User: The target is a DUF1795 domain-containing protein from Aeromicrobium.

Target sequence: MAQLPIDLTLRLPDPGWLVADPAELGLPGAAFAATRPEPGAVFAPLLTVSGGLRDATEDVAVVAEESLAVFAEQVADAEVVDRVMSGTPTAPGVSQVLAGRAPLQGRQREVRQAQVVATAPTRDGDRRAVVVFTLTCLAEQLGTLGPQLQTFVASARPEGA

Starting binder: MVKIENQEDKFAKELTKLAVKLYKYARLRSAEEPGSEKFEKYEKLYNETYEKYKEVMEKRRKS

The predicted pose of the binder on its target:
């Protein structure tokens, strides 16, 4: 099981989200995973949290580009639909929406991955904490679930804060 | 470590098991051609599991 560089307390954005062991969902690189079962769903949405320590001088956009590269290994025609830089000079962030296609139930389906990358300084001034919040869903699910990702990210609190 | 700030929920263990099954059956189904024997097998398992999930969710909503 992967570990985050900081301890976090989070709140699920909707009662339909159910926490599961990332390994049981085939996501051993995540520190947290949840899924949201839906009636007759072609694909159950995933909510994950991952992260690590990075060089404090690294452009946060590098994390977003790495996420795109990973997504491109999983889907066809991966592209960035939207990317917005955020945060402050000492705690920069980036949000993005990725689009691609995958064969599900014999048809090509439009997949979306919405991500929020947040950073925080650490006691070691050479390194900073990076936390990546990811929603993976079908294109038709994004309108409902995108706001839930924002609520989930907004709920994050460092332990002991 | 990640902690979820939740009220205690007596349904959580059962719902988690059902959700993992639903996720796995959907993935297995998605790898099969519609109409094949394996597709129909996983579709049946998915639907049976979903009916149980729906019942437990309804009990939770009413509690």
């Amino acid at each position: 099981m992967a570990q985050l560089p900081i301890d976090l307390t989070l709140r699920l954005p909707d009662p339909g989200w159910l926490v599961a062991d990332p390994a049981e969902l085939g996501l051993p690189g995540a520190a947290f995973a949840a899924t949201r079962p839906e009636p007759g769903a072609v694909f159950a949405p995933l909510l994950t949290v991952s992260g690590g320590l990075r060089d404090a001088t690294e452009d946060v956009a590098v994390v977003a580009e790495e996420s795109l590269a990973v997504f491109a290994e999983q889907v066809a025609d991966a592209e960035v639909v939207d990317r917005v830089m955020s945060g402050t000079p000492t705690a920069p962030g980036v949000s993005q929406v990725l689009a691609g296609r995958a064969p599900l139930q014999g048809r090509q389906r439009e997949v979306r991955q919405a991500q929020v990358v947040a950073t925080a300084p650490t006691r070691d001034g050479d390194r900073r904490a990076v936390v990546v919040f990811t929603l993976t869903c079908l294109a038709e699910q994004l309108g409902t679930l995108g706001p839930q990702l924002q609520t989930f990210v907004a709920s994050a609190r460092p332990e002991g804060a | 470590m990640v902690k979820i700030e939740n009220q205690e929920d007596k349904f959580a263990k059962e719902l988690t098991k059902l959700a993992v099954k639903l996720y796995k059956y959907a993935r297995l189904r998605s790898a099969e051609e519609p109409g094949s024997e394996k597709f129909e097998k996983y579709e049946k398992l998915y639907n049976e599991t979903y009916e149980k999930y729906k019942e437990v969710m309804e009990k939770r909503r009413k509690s």

Expert: All structures and changes in binding discussed here are computed, and none has been checked by measurement.

User: What does K to A at position 3 of the binder do?

Expert: Predicted binding is weaker. K3, in the binder's strand, makes backbone hydrogen bonds with target L8 and L10 and a salt bridge with target E159. Alanine cannot form that bridge and is less suited to strands. Either could matter, but the variant has no reliable placement on the target to inspect. The starting design remains the baseline.

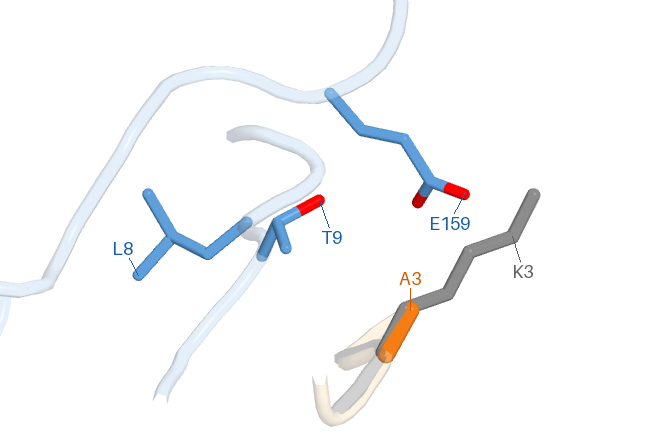
K to A at position 3 near target L8, T9 and E159, with the old side chain gray, the new one orange and target residues blue. Here and below, any dashes link polar atoms that lie close in one sampled model; the description keeps to bonds found in a majority of the models.

User: What about A to W at position 26?

Expert: It underperforms in silico and is dropped. Binder A26, in the first helix, has no consistent target contact, and with tryptophan the complex becomes uncertain. There may be too little room for so large a ring.

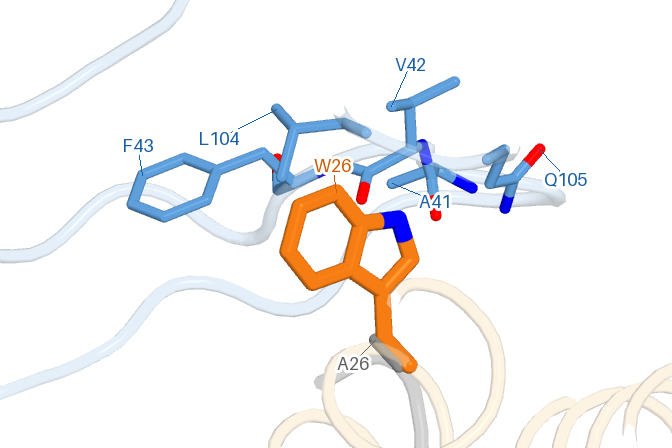
A to W at position 26, laid onto the earlier pose, with target A41, V42, F43, L104 and Q105.

User: And Y to I at position 23?

Expert: The modelled interface deteriorates, so tyrosine stays. From the first helix, binder Y23 rests against target L25 and L46, while the isoleucine variant finds no dependable pose. A shorter, branched side chain probably cannot replace the ring's reach and flat surface.

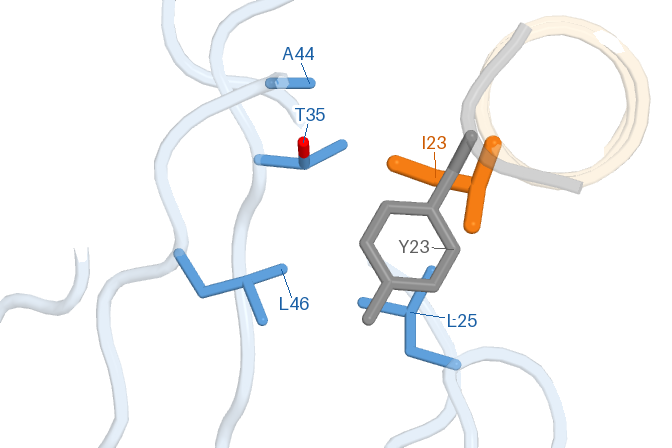
Y to I at position 23, with target L25, T35, A44 and L46.

User: How does S to V at position 30 fare?

Expert: This swap weakens predicted binding and is not kept. Binder S30, in the first helix, touches target L104 and shares a backbone hydrogen bond with target Q105. With valine, the placement is unclear. Where the backbones come this close, a branched side chain may be awkward.

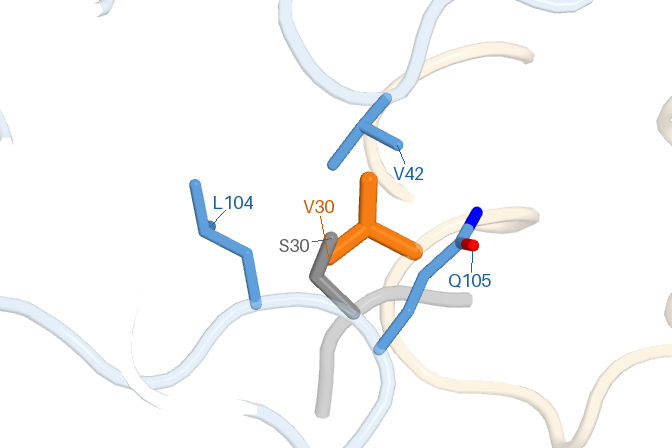
S to V at position 30, with target V42, L104 and Q105.

User: What if A to F at position 19 comes with Y to N at position 46?

Expert: The pair underperforms in silico, leaving the baseline unchanged. Binder A19 in the first helix meets target L18, and binder Y46 in the second hydrogen bonds to the backbone of target E38. The variant yields no trustworthy complex. Phenylalanine could crowd the interface or asparagine could fall short, but their effects cannot be separated.

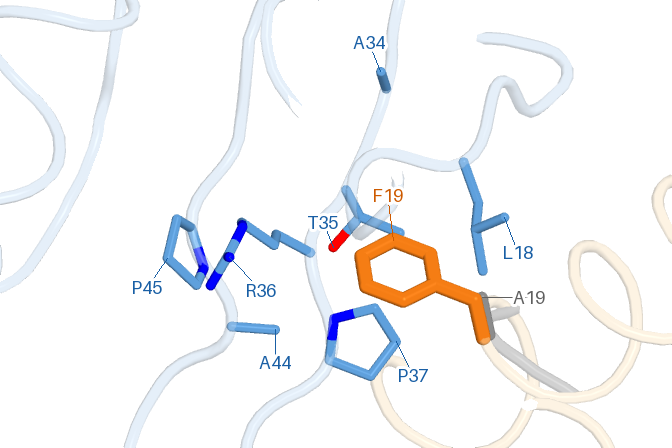
A to F at position 19, laid onto the earlier pose, with target L18, A34, T35, R36, P37, A44 and P45.

User: What happens with V to I at position 2?

Expert: Predicted binding is much stronger, and this becomes the baseline. In the binder's strand, V2 contacts target L4, L10 and F32. Isoleucine keeps all three and adds target A31 and V49, so its extra carbon seems to fill this hydrophobic pocket more fully. Elsewhere, binder V20 gains target A20 and L25, and binder Y23 gains target T35. Binder S30 loses target L104, and binder R60 loses its hydrogen bond to the backbone of target P15.

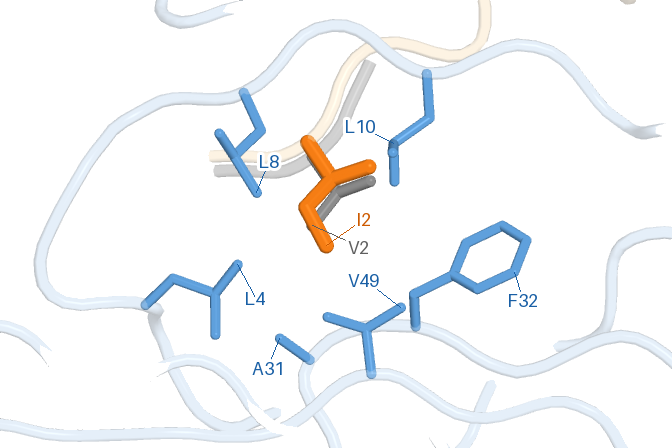
V to I at position 2, with target L4, L8, L10, A31, F32 and V49.

User: And V to R at position 20?

Expert: The modelled interface deteriorates sharply, so valine is retained. Binder V20, in the first helix, nestles against target A20, E24 and L25. Arginine might seem a natural partner for that glutamate, yet the variant cannot be placed with confidence. The spot probably suits a compact, nonpolar group better than a long, charged one.

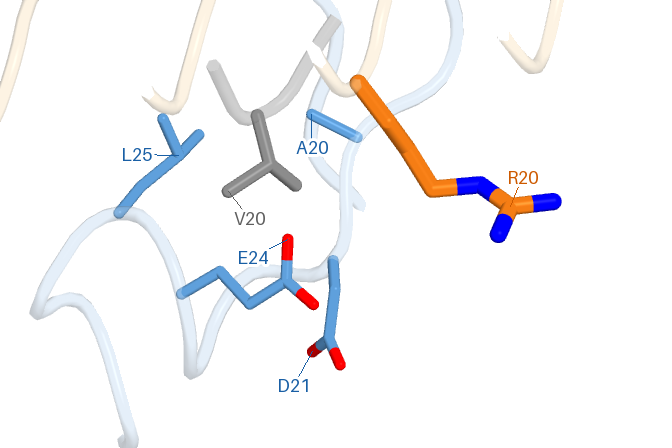
V to R at position 20, with target A20, D21, E24 and L25.

User: What does T to K at position 16 do?

Expert: It outperforms the baseline in silico and replaces it. Binder T16, in the first helix, only grazes target V19, A20 and D21. Lysine settles against V19, although binder E5 loses a packing contact with target R11. Lysine's long carbon chain and greater preference for helices could both help.

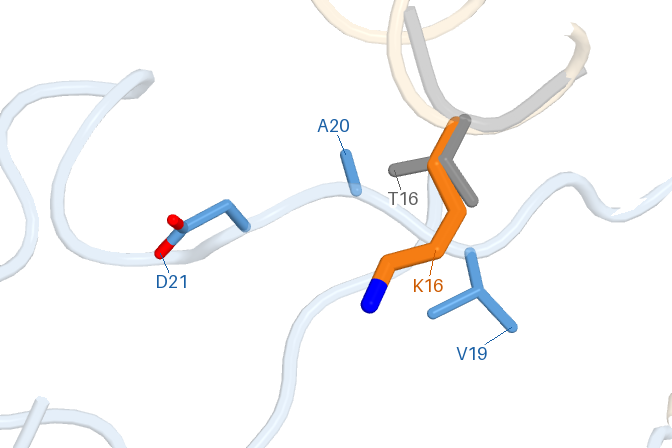
T to K at position 16, with target V19, A20 and D21.

User: How about M to I at position 1 with I to V at position 4?

Expert: Predicted binding is essentially unchanged, and neither swap is adopted. At the binder's tip, I1 keeps methionine's backbone hydrogen bonds to target D7 and L8 and adds packing against D7. In the strand, V4 still touches target L12 and F32 but trades L10 for V19. Binder Q7 also reaches target V19. These conservative swaps appear to redistribute contacts with little net effect.

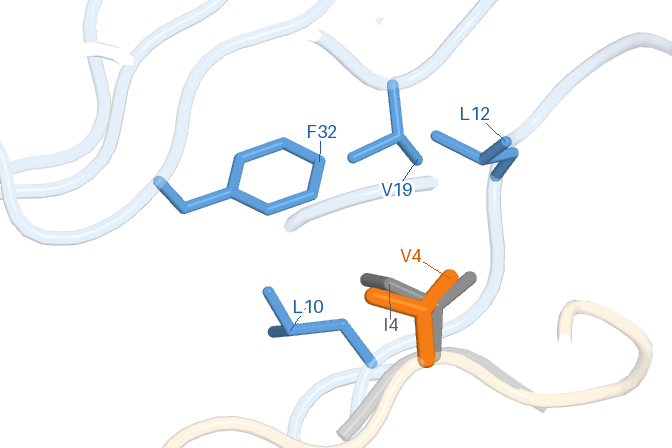
I to V at position 4, with target L10, L12, V19 and F32.

User: And R to Y at position 29?

Expert: Here predicted binding is weaker, so arginine stays. Binder R29, in the first helix, hydrogen bonds to the backbone of target A41, whereas tyrosine leans on target Q105. Other contacts shift both ways: binder L15 gains target L18, for example, while binder Y23 loses target A44 and binder K24 loses a hydrogen bond to the backbone of target E24. The new packing apparently does not repay what is lost.

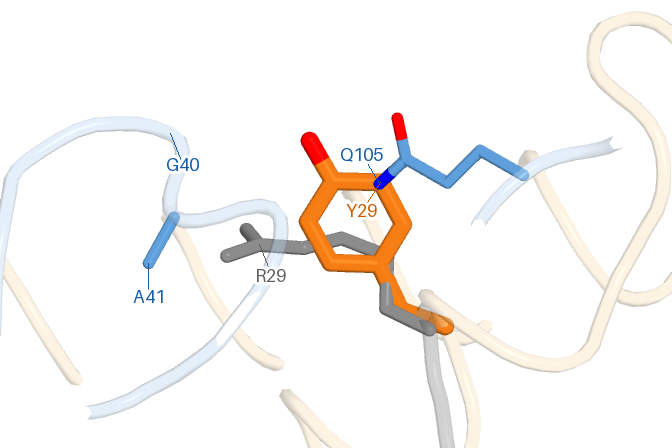
R to Y at position 29, with target G40, A41 and Q105.

User: What about S to D at position 30?

Expert: It underperforms badly in silico and is discarded. The backbone-to-backbone bond between binder S30 and target Q105 gives way to a bond from the aspartate side chain to that target backbone, plus contact with target L104. Binder N6 gains target R11 and L12, but binder Q7, V20 and Y23 lose target L12, L25 and T35, respectively. Together with the valine result, this suggests that larger side chains here disturb how the helix sits.

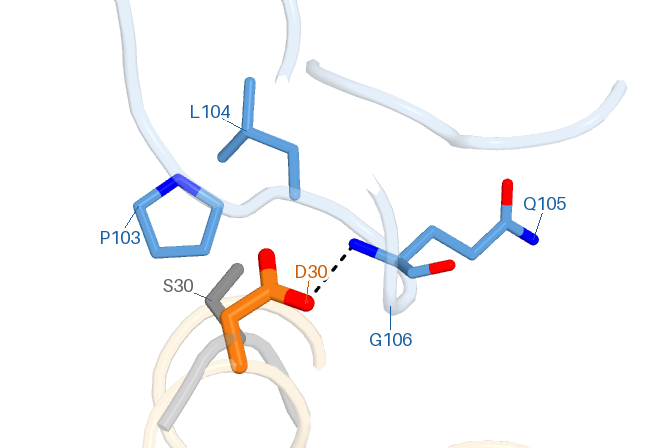
S to D at position 30, with the old binder laid onto the new pose and target P103, L104, Q105 and G106 drawn.

User: What comes of I to Y at position 2 with Y to W at position 53?

Expert: Predicted binding is far weaker, and the baseline stands. Binder Y2 keeps target L10, A31 and F32 but loses L4 and V49. In the second helix, binder W53 keeps target L18 but loses P37. Binder M1 also loses its hydrogen bond to target D7. Both larger side chains may fit poorly, though neither can be blamed alone.

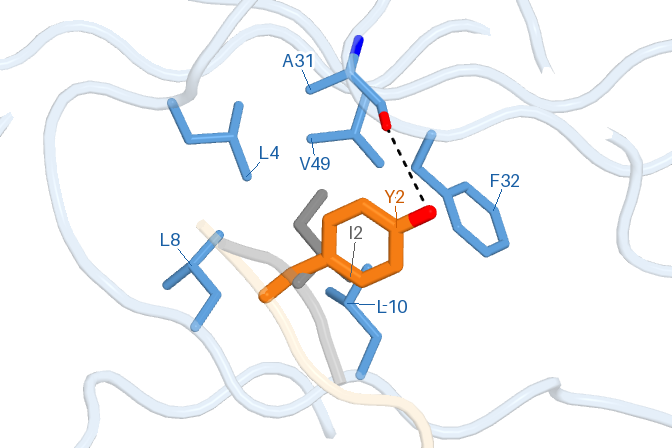
I to Y at position 2, with target L4, L8, L10, A31, F32 and V49.

User: And Q to W at position 7 with Y to F at position 50?

Expert: The modelled interface improves, and both swaps enter the baseline. In the loop after the binder's strand, Q7 touches target L12, while tryptophan spans L12, L18 and V19, a nonpolar surface suited to a broad ring. In the second helix, F50 keeps tyrosine's contacts with target P37 and P39 and adds E38. Binder E5 and N6 gain packing against target R11, and N6 hydrogen bonds to the backbone of target L12, though binder I2 loses target L10. Each swap's share of the benefit is unknown.

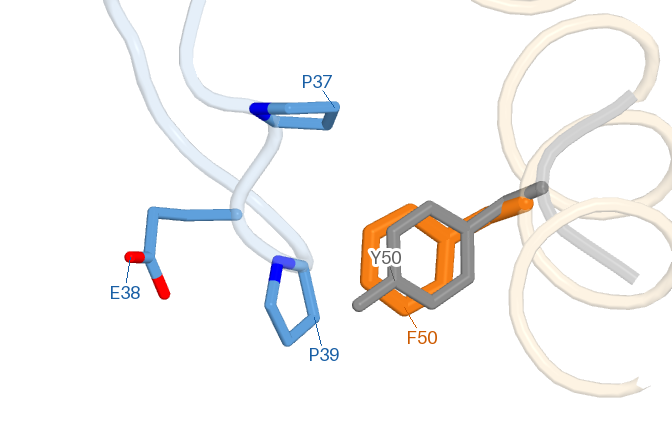
Y to F at position 50, with target P37, E38 and P39.

User: What does F to T at position 50 do?

Expert: Predicted binding becomes much weaker, so phenylalanine stays. Binder F50 covers target P37, E38 and P39, and with threonine no convincing pose emerges. Aromatic rings stack well against prolines, which may explain why tyrosine and phenylalanine both suit this position.

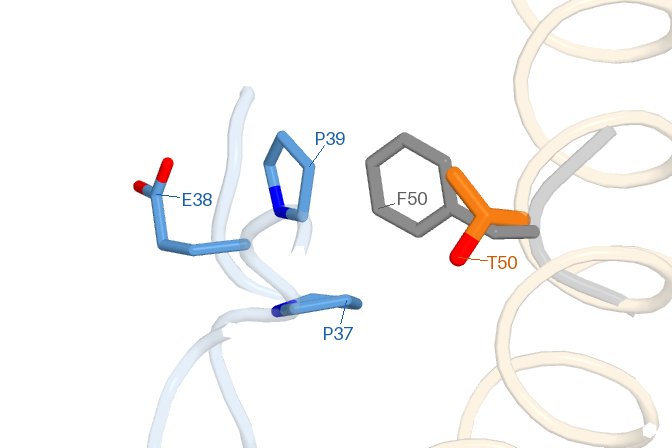
F to T at position 50, laid onto the earlier pose, with target P37, E38 and P39.

User: How about E to D at position 33?

Expert: The variant performs about equally in silico and is not carried forward. Binder E33, in the loop between the helices, merely brushes target G106, and aspartate brushes Q105 and G106. Shortening such a peripheral side chain seems to matter little.

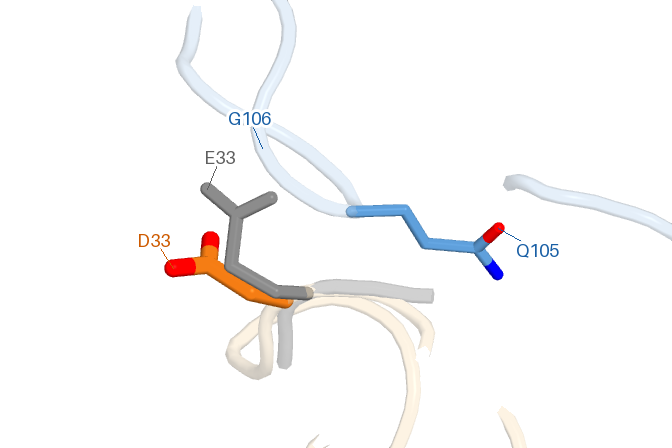
E to D at position 33, with target Q105 and G106.

User: And K to P at position 16?

Expert: The modelled interface deteriorates severely, so lysine remains. Binder K16 lies against target V19, whereas proline only skims V19 and A20. Binder I2 regains target L10 and binder S30 bonds to the backbone of target V42, but that does not compensate. Proline lacks the amide hydrogen for helical hydrogen bonding and probably distorts the first helix.

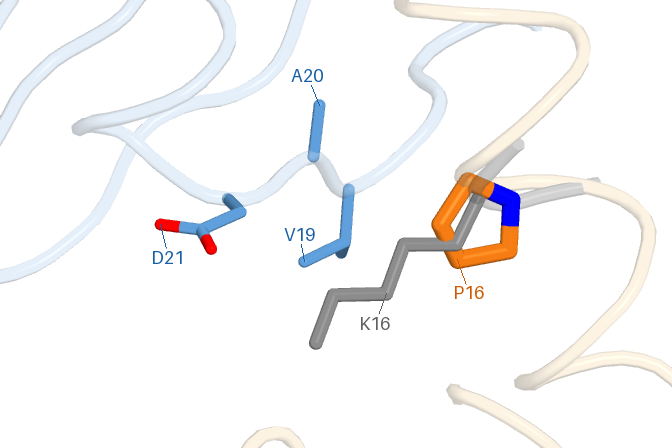
K to P at position 16, with target V19, A20 and D21.

User: What about P to R at position 34?

Expert: Predicted binding holds about level, and the baseline is kept. In the loop between the binder's helices, arginine preserves proline's contact with target Q105 and adds a hydrogen bond to it. Binder S30 also bonds to the backbone of target V42. The contacts do not explain why these additions bring no clear gain.

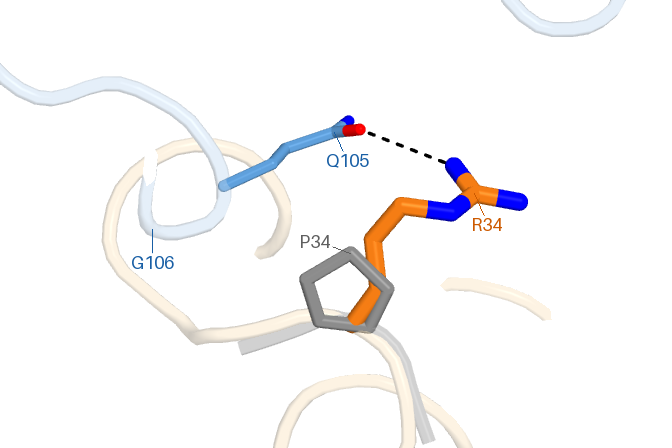
P to R at position 34, with target Q105 and G106.

User: Which design comes out best overall?

Expert: It carries V to I at position 2, Q to W at position 7, T to K at position 16 and Y to F at position 50. Its interface is modelled with confidence, and predicted binding is far stronger than at the start.

Final binder: MIKIENWEDKFAKELKKLAVKLYKYARLRSAEEPGSEKFEKYEKLYNETFEKYKEVMEKRRKS

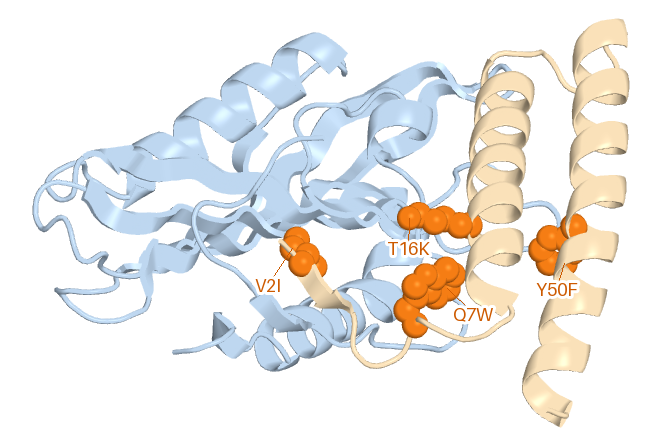
The final complex, with the target pale blue, the binder pale orange and the side chains that differ from the start as orange spheres.

User: What does this target want from a binder?

Expert: The predictions favor a strand that pairs with the backbone of target L8 and L10, with isoleucine at binder position 2 filling the pocket around target F32, lysine at 3 and a branched hydrophobic residue at 4. Along the first helix, they favor lysine at 16 against target V19, compact valine at 20 and tyrosine at 23 against target L25, arginine at 29 reaching the backbone of target A41, and small residues at 26 and 30. An aromatic ring at 50 suits target P37 and P39, and tryptophan at 7 appears to suit target L12, L18 and V19, although it is only tested alongside another swap.

Binder positions 33 and 34 tolerate the swaps tried. The predictions argue against alanine at 3, proline at 16, arginine at 20, tyrosine at 29, added bulk at 26 or 30, and removing the rings at 23 or 50.